# Nanobody mutations against an Actinomycetota endonuclease

The target was an endonuclease from Actinomycetota, possibly a single domain of it.

Target sequence: MNATTTITSKAHAAVRRYLEIKGYAVVEDGWAHGQDAVDFIARDGDALVFITTQVRDNVGEGIPEIARDRKAFERIAAAYLTDADITDCAVRLDTVSLLVIGNDRALLKHHINALGEVG

Starting nanobody, numbered sequentially along the chain: QVQLQESGGGLVQSGGSLRLSCAASRNDVRIVWVGWYRQAPGNQRELVASITSNGITKYVDSVKGRFTISRDIAENTVYLQMNSLNPEDTAVYYCKGLVEILGPLYPYWGKGTQVTVSS

Structure prediction before any mutation:
Amino acid sequence: MNATTTITSKAHAAVRRYLEIKGYAVVEDGWAHGQDAVDFIARDGDALVFITTQVRDNVGEGIPEIARDRKAFERIAAAYLTDADITDCAVRLDTVSLLVIGNDRALLKHHINALGEVG
Amino acid sequence: QVQLQESGGGLVQSGGSLRLSCAASRNDVRIVWVGWYRQAPGNQRELVASITSNGITKYVDSVKGRFTISRDIAENTVYLQMNSLNPEDTAVYYCKGLVEILGPLYPYWGKGTQVTVSS
Repeated sequence: MNATTTITSKAHAAVRRYLEIKGYAVVEDGWAHGQDAVDFIARDGDALVFITTQVRDNVGEGIPEIARDRKAFERIAAAYLTDADITDCAVRLDTVSLLVIGNDRALLKHHINALGEVG
Repeated sequence: QVQLQESGGGLVQSGGSLRLSCAASRNDVRIVWVGWYRQAPGNQRELVASITSNGITKYVDSVKGRFTISRDIAENTVYLQMNSLNPEDTAVYYCKGLVEILGPLYPYWGKGTQVTVSS
């Protein structure tokens, strides 16, 4: 519990820094509605981006795969946007996975627009 | 582009009923959430009712028991049945839709329809 909480807190901070370096403007550090939650909501230019994260510290398990739950995204996006005065811009889901591979090293995988259609 | 079009507004006597419709301009998109809002002169636009893609509805207290939001998935249309209208319900009514297009969601506003309730 304590080690996982510490790793989760460090991973959360690392993802935030990563997003900011990539030019995202973080507007919510964690946001929840009912059973649904995201780790960040950010602006990427005109787009509004909901971000879910997962961290793993067991190299043998590989980079964690984040479930692409379209219905959960739709619910939390609708809840957030009820009061937002936003129109005609993309609202998307990104995922960010971290695999801790050493004392101060992690592999990061960022899936932009994780619910995009496969052509 | 997707446009939302409201219809069904008009003049009605106190105690009367109206049914508003909100239809998308395209039938190849999926509406994942709709909120009906209203704006009286001099006031901010306020949410009155909403419905999710799976039929979960919400209402503000001032319209509970009088207004019913529903959707017709086949027609890609959302309705607001307004019963027992009173002059306080006089406003321009807008639909706001959260529309899925190839993965991302897009919020759109309709142009509004006037509802006038005479005493």

All structures and binding effects described here were computed rather than measured.

## Variant 1: N54E and L102G

N54E in CDR2 and L102G in CDR3 together scored above the starting design and became the running best. Asn54 had no steady partner, whereas Glu54 grazed the target's Lys71 and Arg75, whose charge suits an acid. Gly102, like the leucine, only brushed target Gly116 and Glu117, and it also grazed Asn113. Elsewhere, binder Trp109 gained contact with target Thr87, while binder Pro107 lost its hydrogen bond to that residue. Better charge matching or a more flexible loop may have helped, but neither mutation was tested alone.

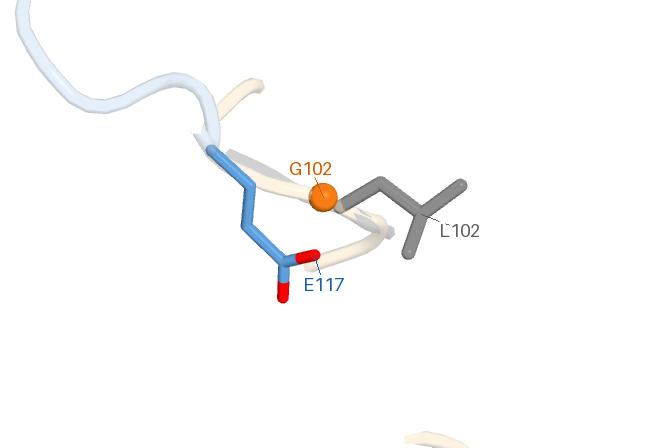
L102G is shown near target Glu117, with the old side chain in gray, the new residue in orange and the target in blue. Each close-up shows one of several predicted models, with close polar atoms joined by dashes; the text counts only contacts that most of the models share.

## Variant 2: P107L

With P107L in CDR3, the nanobody was expected to be a stronger binder, and the mutation was kept. Proline had rested against target Thr87 and Val91. Leucine instead met Leu81, Ile86 and Cys89 and formed a backbone-to-backbone hydrogen bond with Cys89. Leucine offers a longer nonpolar side chain and the backbone NH that proline lacks, which probably suited this hydrophobic patch beside a target strand. The salt bridge between binder Glu100 and target Arg70 was lost along the way.

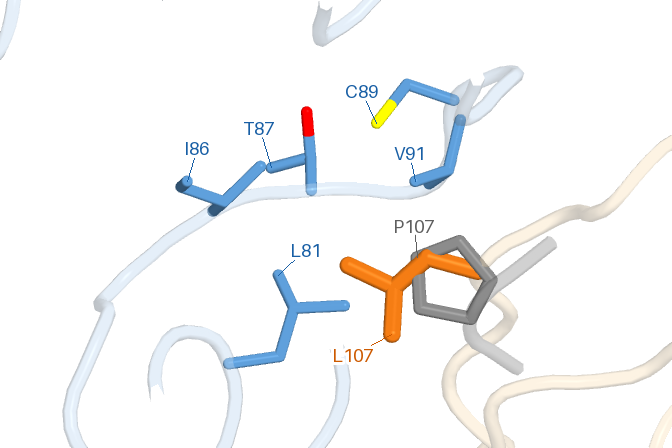
P107L is shown with target Leu81, Ile86, Thr87, Cys89 and Val91.

## Variant 3: Y106W

Y106W in CDR3 scored about level with the running best and was not kept. Tyrosine lay against target Ala90, and the larger tryptophan also reached Cys89. Binder Glu54 gained a salt bridge to target Arg75 as well, yet these additions brought no clear benefit.

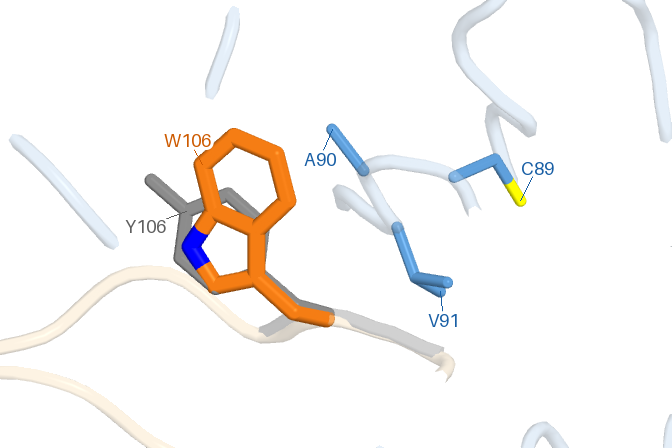
Y106W is shown beside target Cys89, Ala90 and Val91.

## Variant 4: R30I

The CDR1 mutation R30I left predicted binding about the same, so Arg30 stayed. Arginine formed a salt bridge with target Glu74 but also sat near the positive Arg70. Isoleucine made no steady contact, so an attraction and a repulsion disappeared together and may have cancelled.

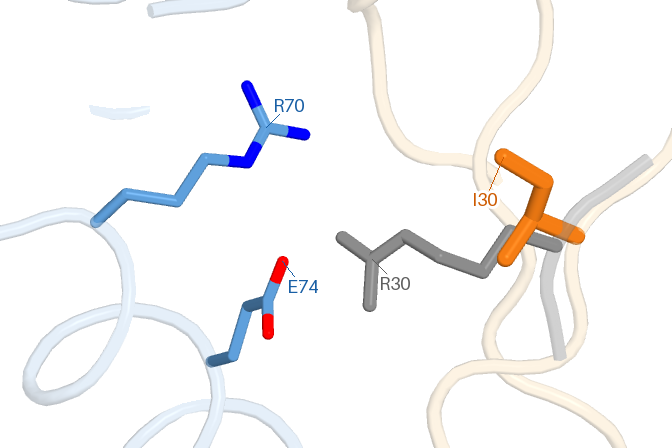
R30I is shown with target Arg70 and Glu74.

## Variant 5: L98Y and Y106L

The CDR3 pair L98Y and Y106L scored far below the running best and was dropped. Leu98 had nestled against target Ala77, Leu81 and Val91, and binder Tyr106 against target Ala90. The mutant could not be placed reliably on the target, so there were no new contacts to interpret. Burying a hydroxyl at position 98 or losing the ring at 106 could have been costly, but the two effects could not be separated.

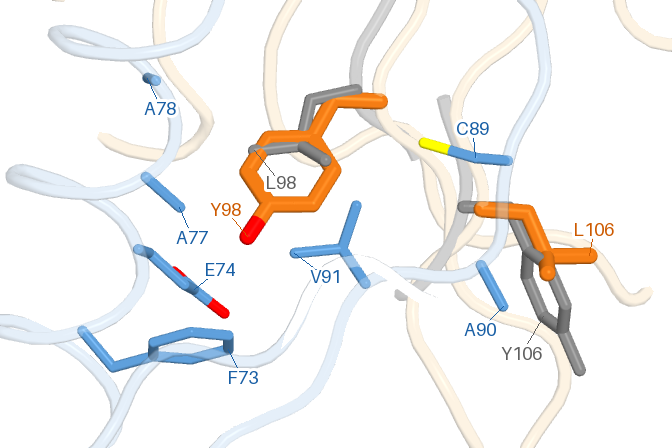
L98Y and Y106L are shown with target residues including Ala77, Ala90 and Val91.

## Variant 6: L98F

L98F scored much like the running best, and leucine was retained. Phenylalanine kept the contacts with target Ala77, Leu81 and Val91 and added Glu74 and Ala78. The patch apparently had room for a nonpolar ring without rewarding the extra bulk.

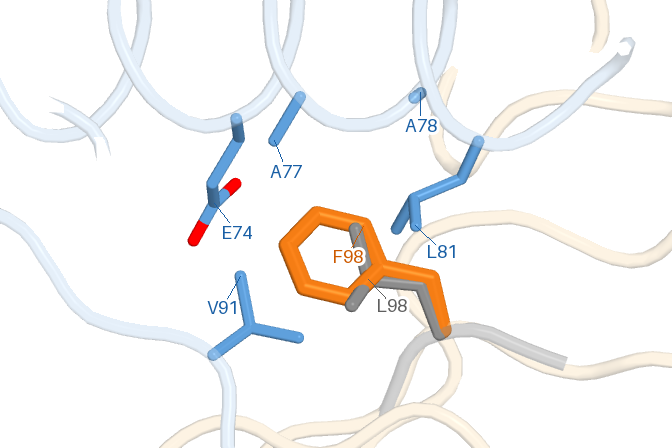
L98F is shown against target Glu74, Ala77, Ala78, Leu81 and Val91.

## Variant 7: V32A

V32A in CDR1 made little difference to expected binding and was set aside. Valine leaned on target Glu74, which the shorter alanine hardly reached. This suggested that the contact contributed little.

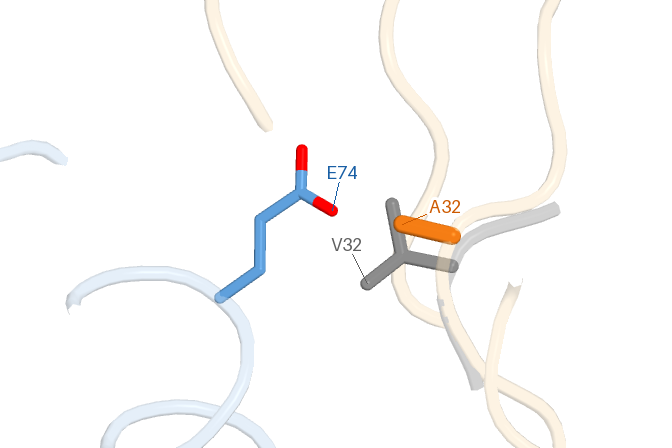
V32A is shown next to target Glu74.

## Variant 8: L105Y

The CDR3 variant L105Y scored above the running best and replaced it. Leucine had contacted target Phe73 and Val91, with a backbone-to-backbone hydrogen bond to Val91. Tyrosine preserved all of this, lay against target Glu74, and hydrogen-bonded to both Arg70 and Glu74. The likely advantage was that a ring tipped with a hydroxyl could serve both the nonpolar surface and its charged rim. Elsewhere, binder Trp33 gained contact with target Leu81, and binder Gly103 lost its backbone hydrogen bond to target Arg70.

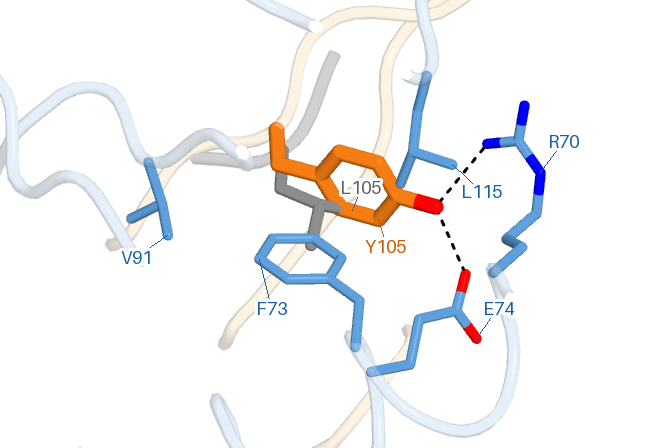
L105Y is shown among target Arg70, Phe73, Glu74, Val91 and Leu115.

## Variant 9: V32I

V32I was expected to be neither a stronger nor a weaker binder, so valine remained. Isoleucine touched target Glu74 just as valine had, and its extra carbon found no new partner.

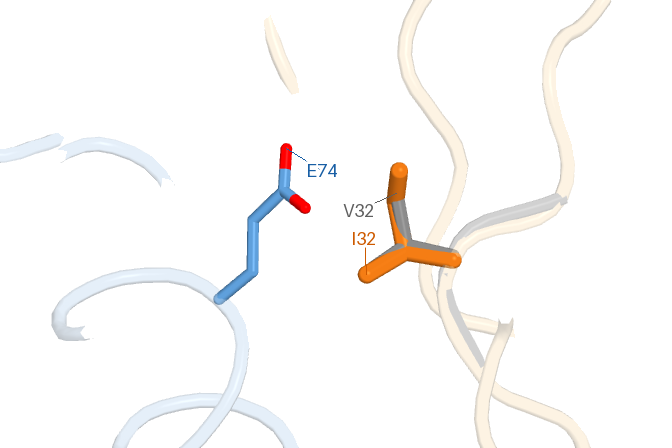
V32I is shown beside target Glu74.

## Variant 10: V32P and K96W

Combining V32P in CDR1 with K96W in CDR3 gave what was expected to be a far weaker binder, and both were discarded. Pro32 still touched target Glu74. Binder Lys96 had hydrogen-bonded to the backbone of target Leu81 and Ala84, near the end of a helix, where exposed carbonyls suit an amino group. Tryptophan traded those bonds for packing against Leu81 and Ile86.

Salt bridges gained from binder Glu54 and Glu100 to target Arg75 and Arg70, respectively, did not compensate. Losing the lysine's bonds was a plausible cause, but proline might also have strained CDR1.

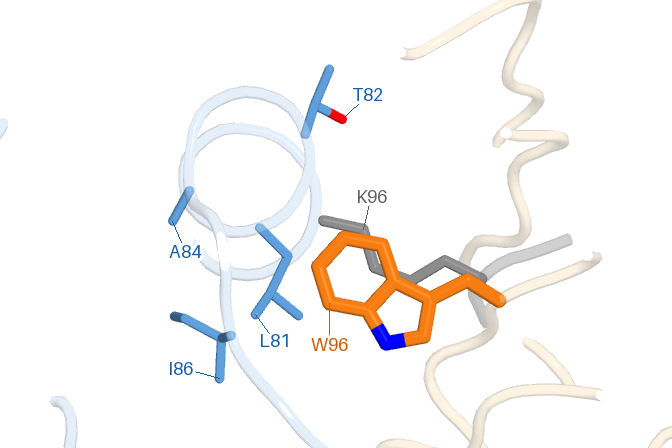
K96W is shown with target Leu81, Thr82, Ala84 and Ile86.

## Variant 11: E54D

E54D in CDR2 scored on a par with the running best and was not adopted. Glutamate had just reached target Lys71 and Arg75. The shorter aspartate kept the charge but had no steady contact, so that light touch appeared dispensable.

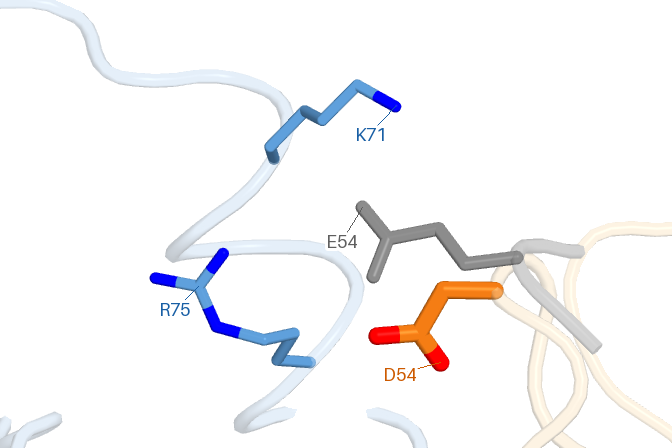
E54D is shown near target Lys71 and Arg75.

## Variant 12: E54A

Predicted binding hardly moved with E54A, and Glu54 stayed. Alanine gave up both the negative charge and the glancing contacts with target Lys71 and Arg75. This weakened the charge explanation for variant 1, although it did not prove that L102G was responsible.

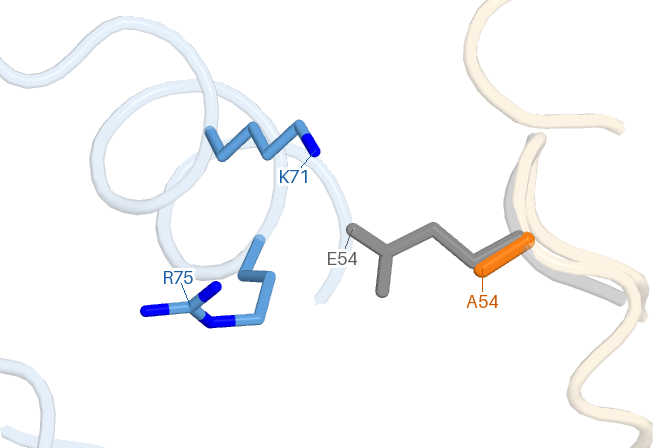
E54A is shown with target Lys71 and Arg75.

## Variant 13: Y108R

Y108R in CDR3 roughly tied with the running best and was left out. Both side chains rested against target Asp88. Arginine can pair with aspartate, but no salt bridge appeared in the model.

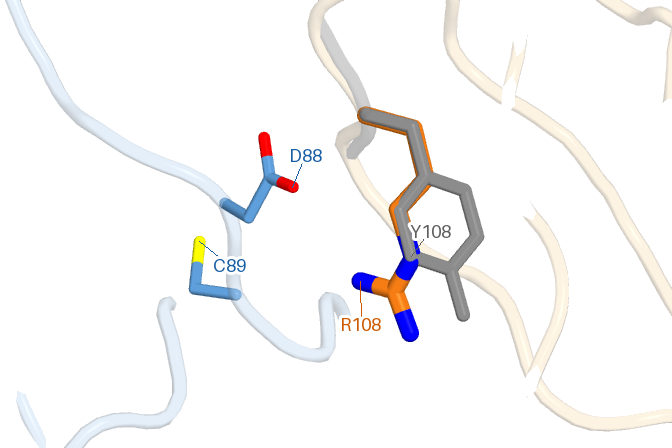
Y108R is shown beside target Asp88 and Cys89.

## Variant 14: L98F

L98F, now alongside binder Tyr105, again scored about the same as the running best and was not kept. The ring added target Phe73, Glu74 and Ala78 to leucine's contacts, while binder Trp33 lost touch with target Leu81. Wider contact at one position may have been offset at another.

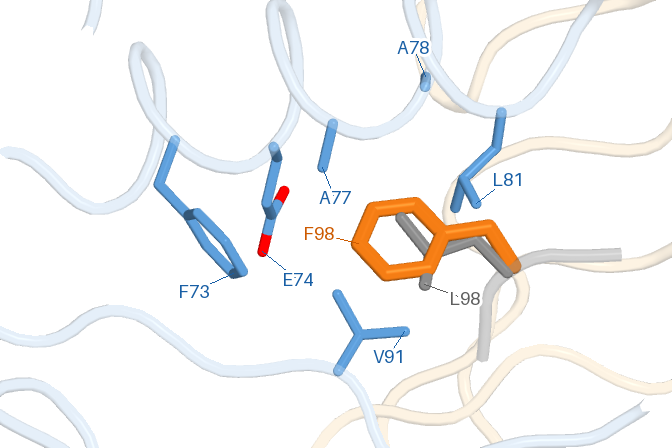
L98F is shown among target Phe73, Glu74, Ala77, Ala78, Leu81 and Val91.

## Variant 15: Y106F

Y106F left expected binding essentially unchanged, so tyrosine was retained. Either ring lay against target Ala90, which suggested that the hydroxyl was unnecessary here.

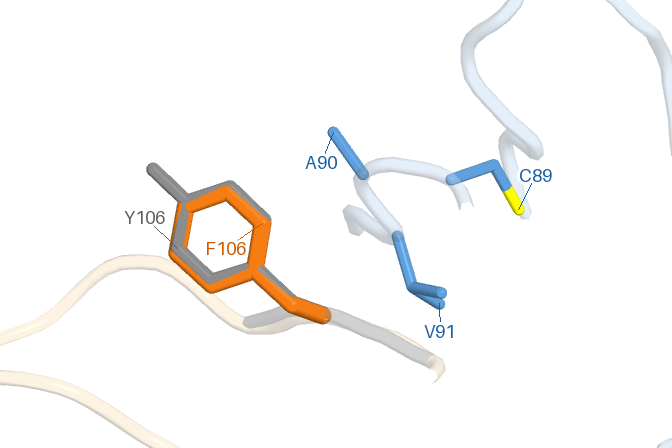
Y106F is shown with target Cys89, Ala90 and Val91.

## Variant 16: L107P

The reversion L107P scored below the running best, and Leu107 stayed. Proline still touched target Leu81 and Ile86, added Thr87 and Val91, and made backbone hydrogen bonds to Thr87 and Asp88, but it lost leucine's packing and backbone bond with Cys89. Its neighbors also suffered: binder Trp33 lost target Leu81, binder Leu98 lost target Val91, and binder Trp109 lost a hydrogen bond to the backbone of target Ile86. As in variant 2, leucine seemed to seat the loop better along the target strand.

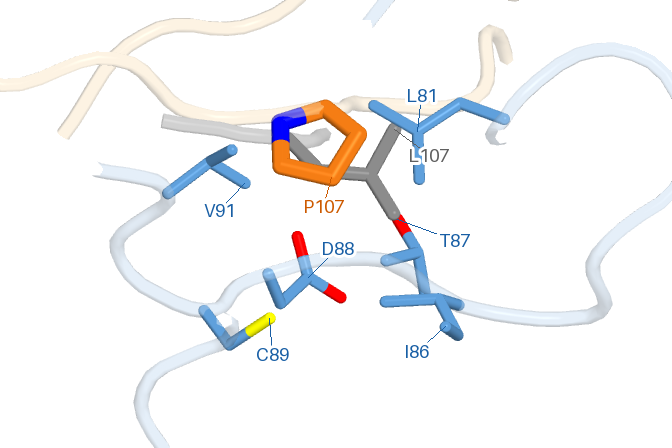
L107P is shown with target Leu81, Ile86, Thr87, Asp88, Cys89 and Val91.

## The final design

The overall best was variant 8, which carried N54E, L102G, L105Y and P107L. It scored far above the starting nanobody, and its interface was predicted with confidence.

Final sequence: QVQLQESGGGLVQSGGSLRLSCAASRNDVRIVWVGWYRQAPGNQRELVASITSEGITKYVDSVKGRFTISRDIAENTVYLQMNSLNPEDTAVYYCKGLVEIGGPYYLYWGKGTQVTVSS

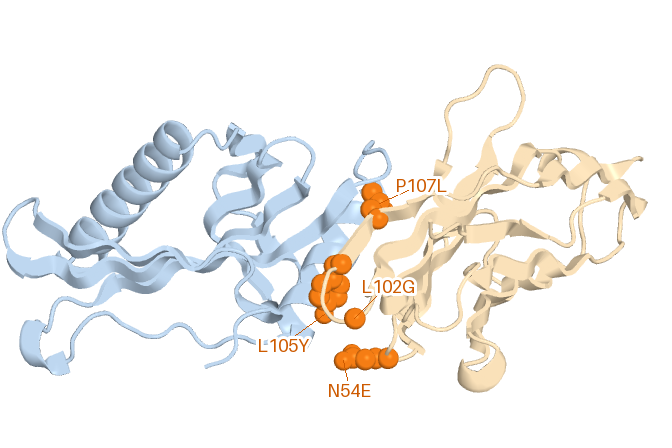
The final complex is shown with the target in pale blue, the binder in pale orange and the side chains that differ from the start as orange spheres.

## What this target wants from a binder

The predictions favored a CDR3 that paired its backbone with target Cys89 and Val91 while covering the adjacent helix. The clearest preferences were leucine at binder position 107, against target Leu81, Ile86 and Cys89, and tyrosine at 105, spanning target Phe73 and the charged Arg70 and Glu74. Binder position 98 accepted nonpolar leucine or phenylalanine, and 106 accepted tyrosine, phenylalanine or tryptophan.

Around that core, binder Lys96 and Tyr37 hydrogen-bonded to the target backbone near the helix end, with packing from binder Trp33, Leu47 and Trp109, although none of these was mutated alone. The single mutations tried at binder positions 30, 32, 54 and 108 changed little.

The predictions argued against proline at 107, and strongly against L98Y with Y106L and V32P with K96W. Extra bulk or an added salt bridge was not enough to ensure a better prediction.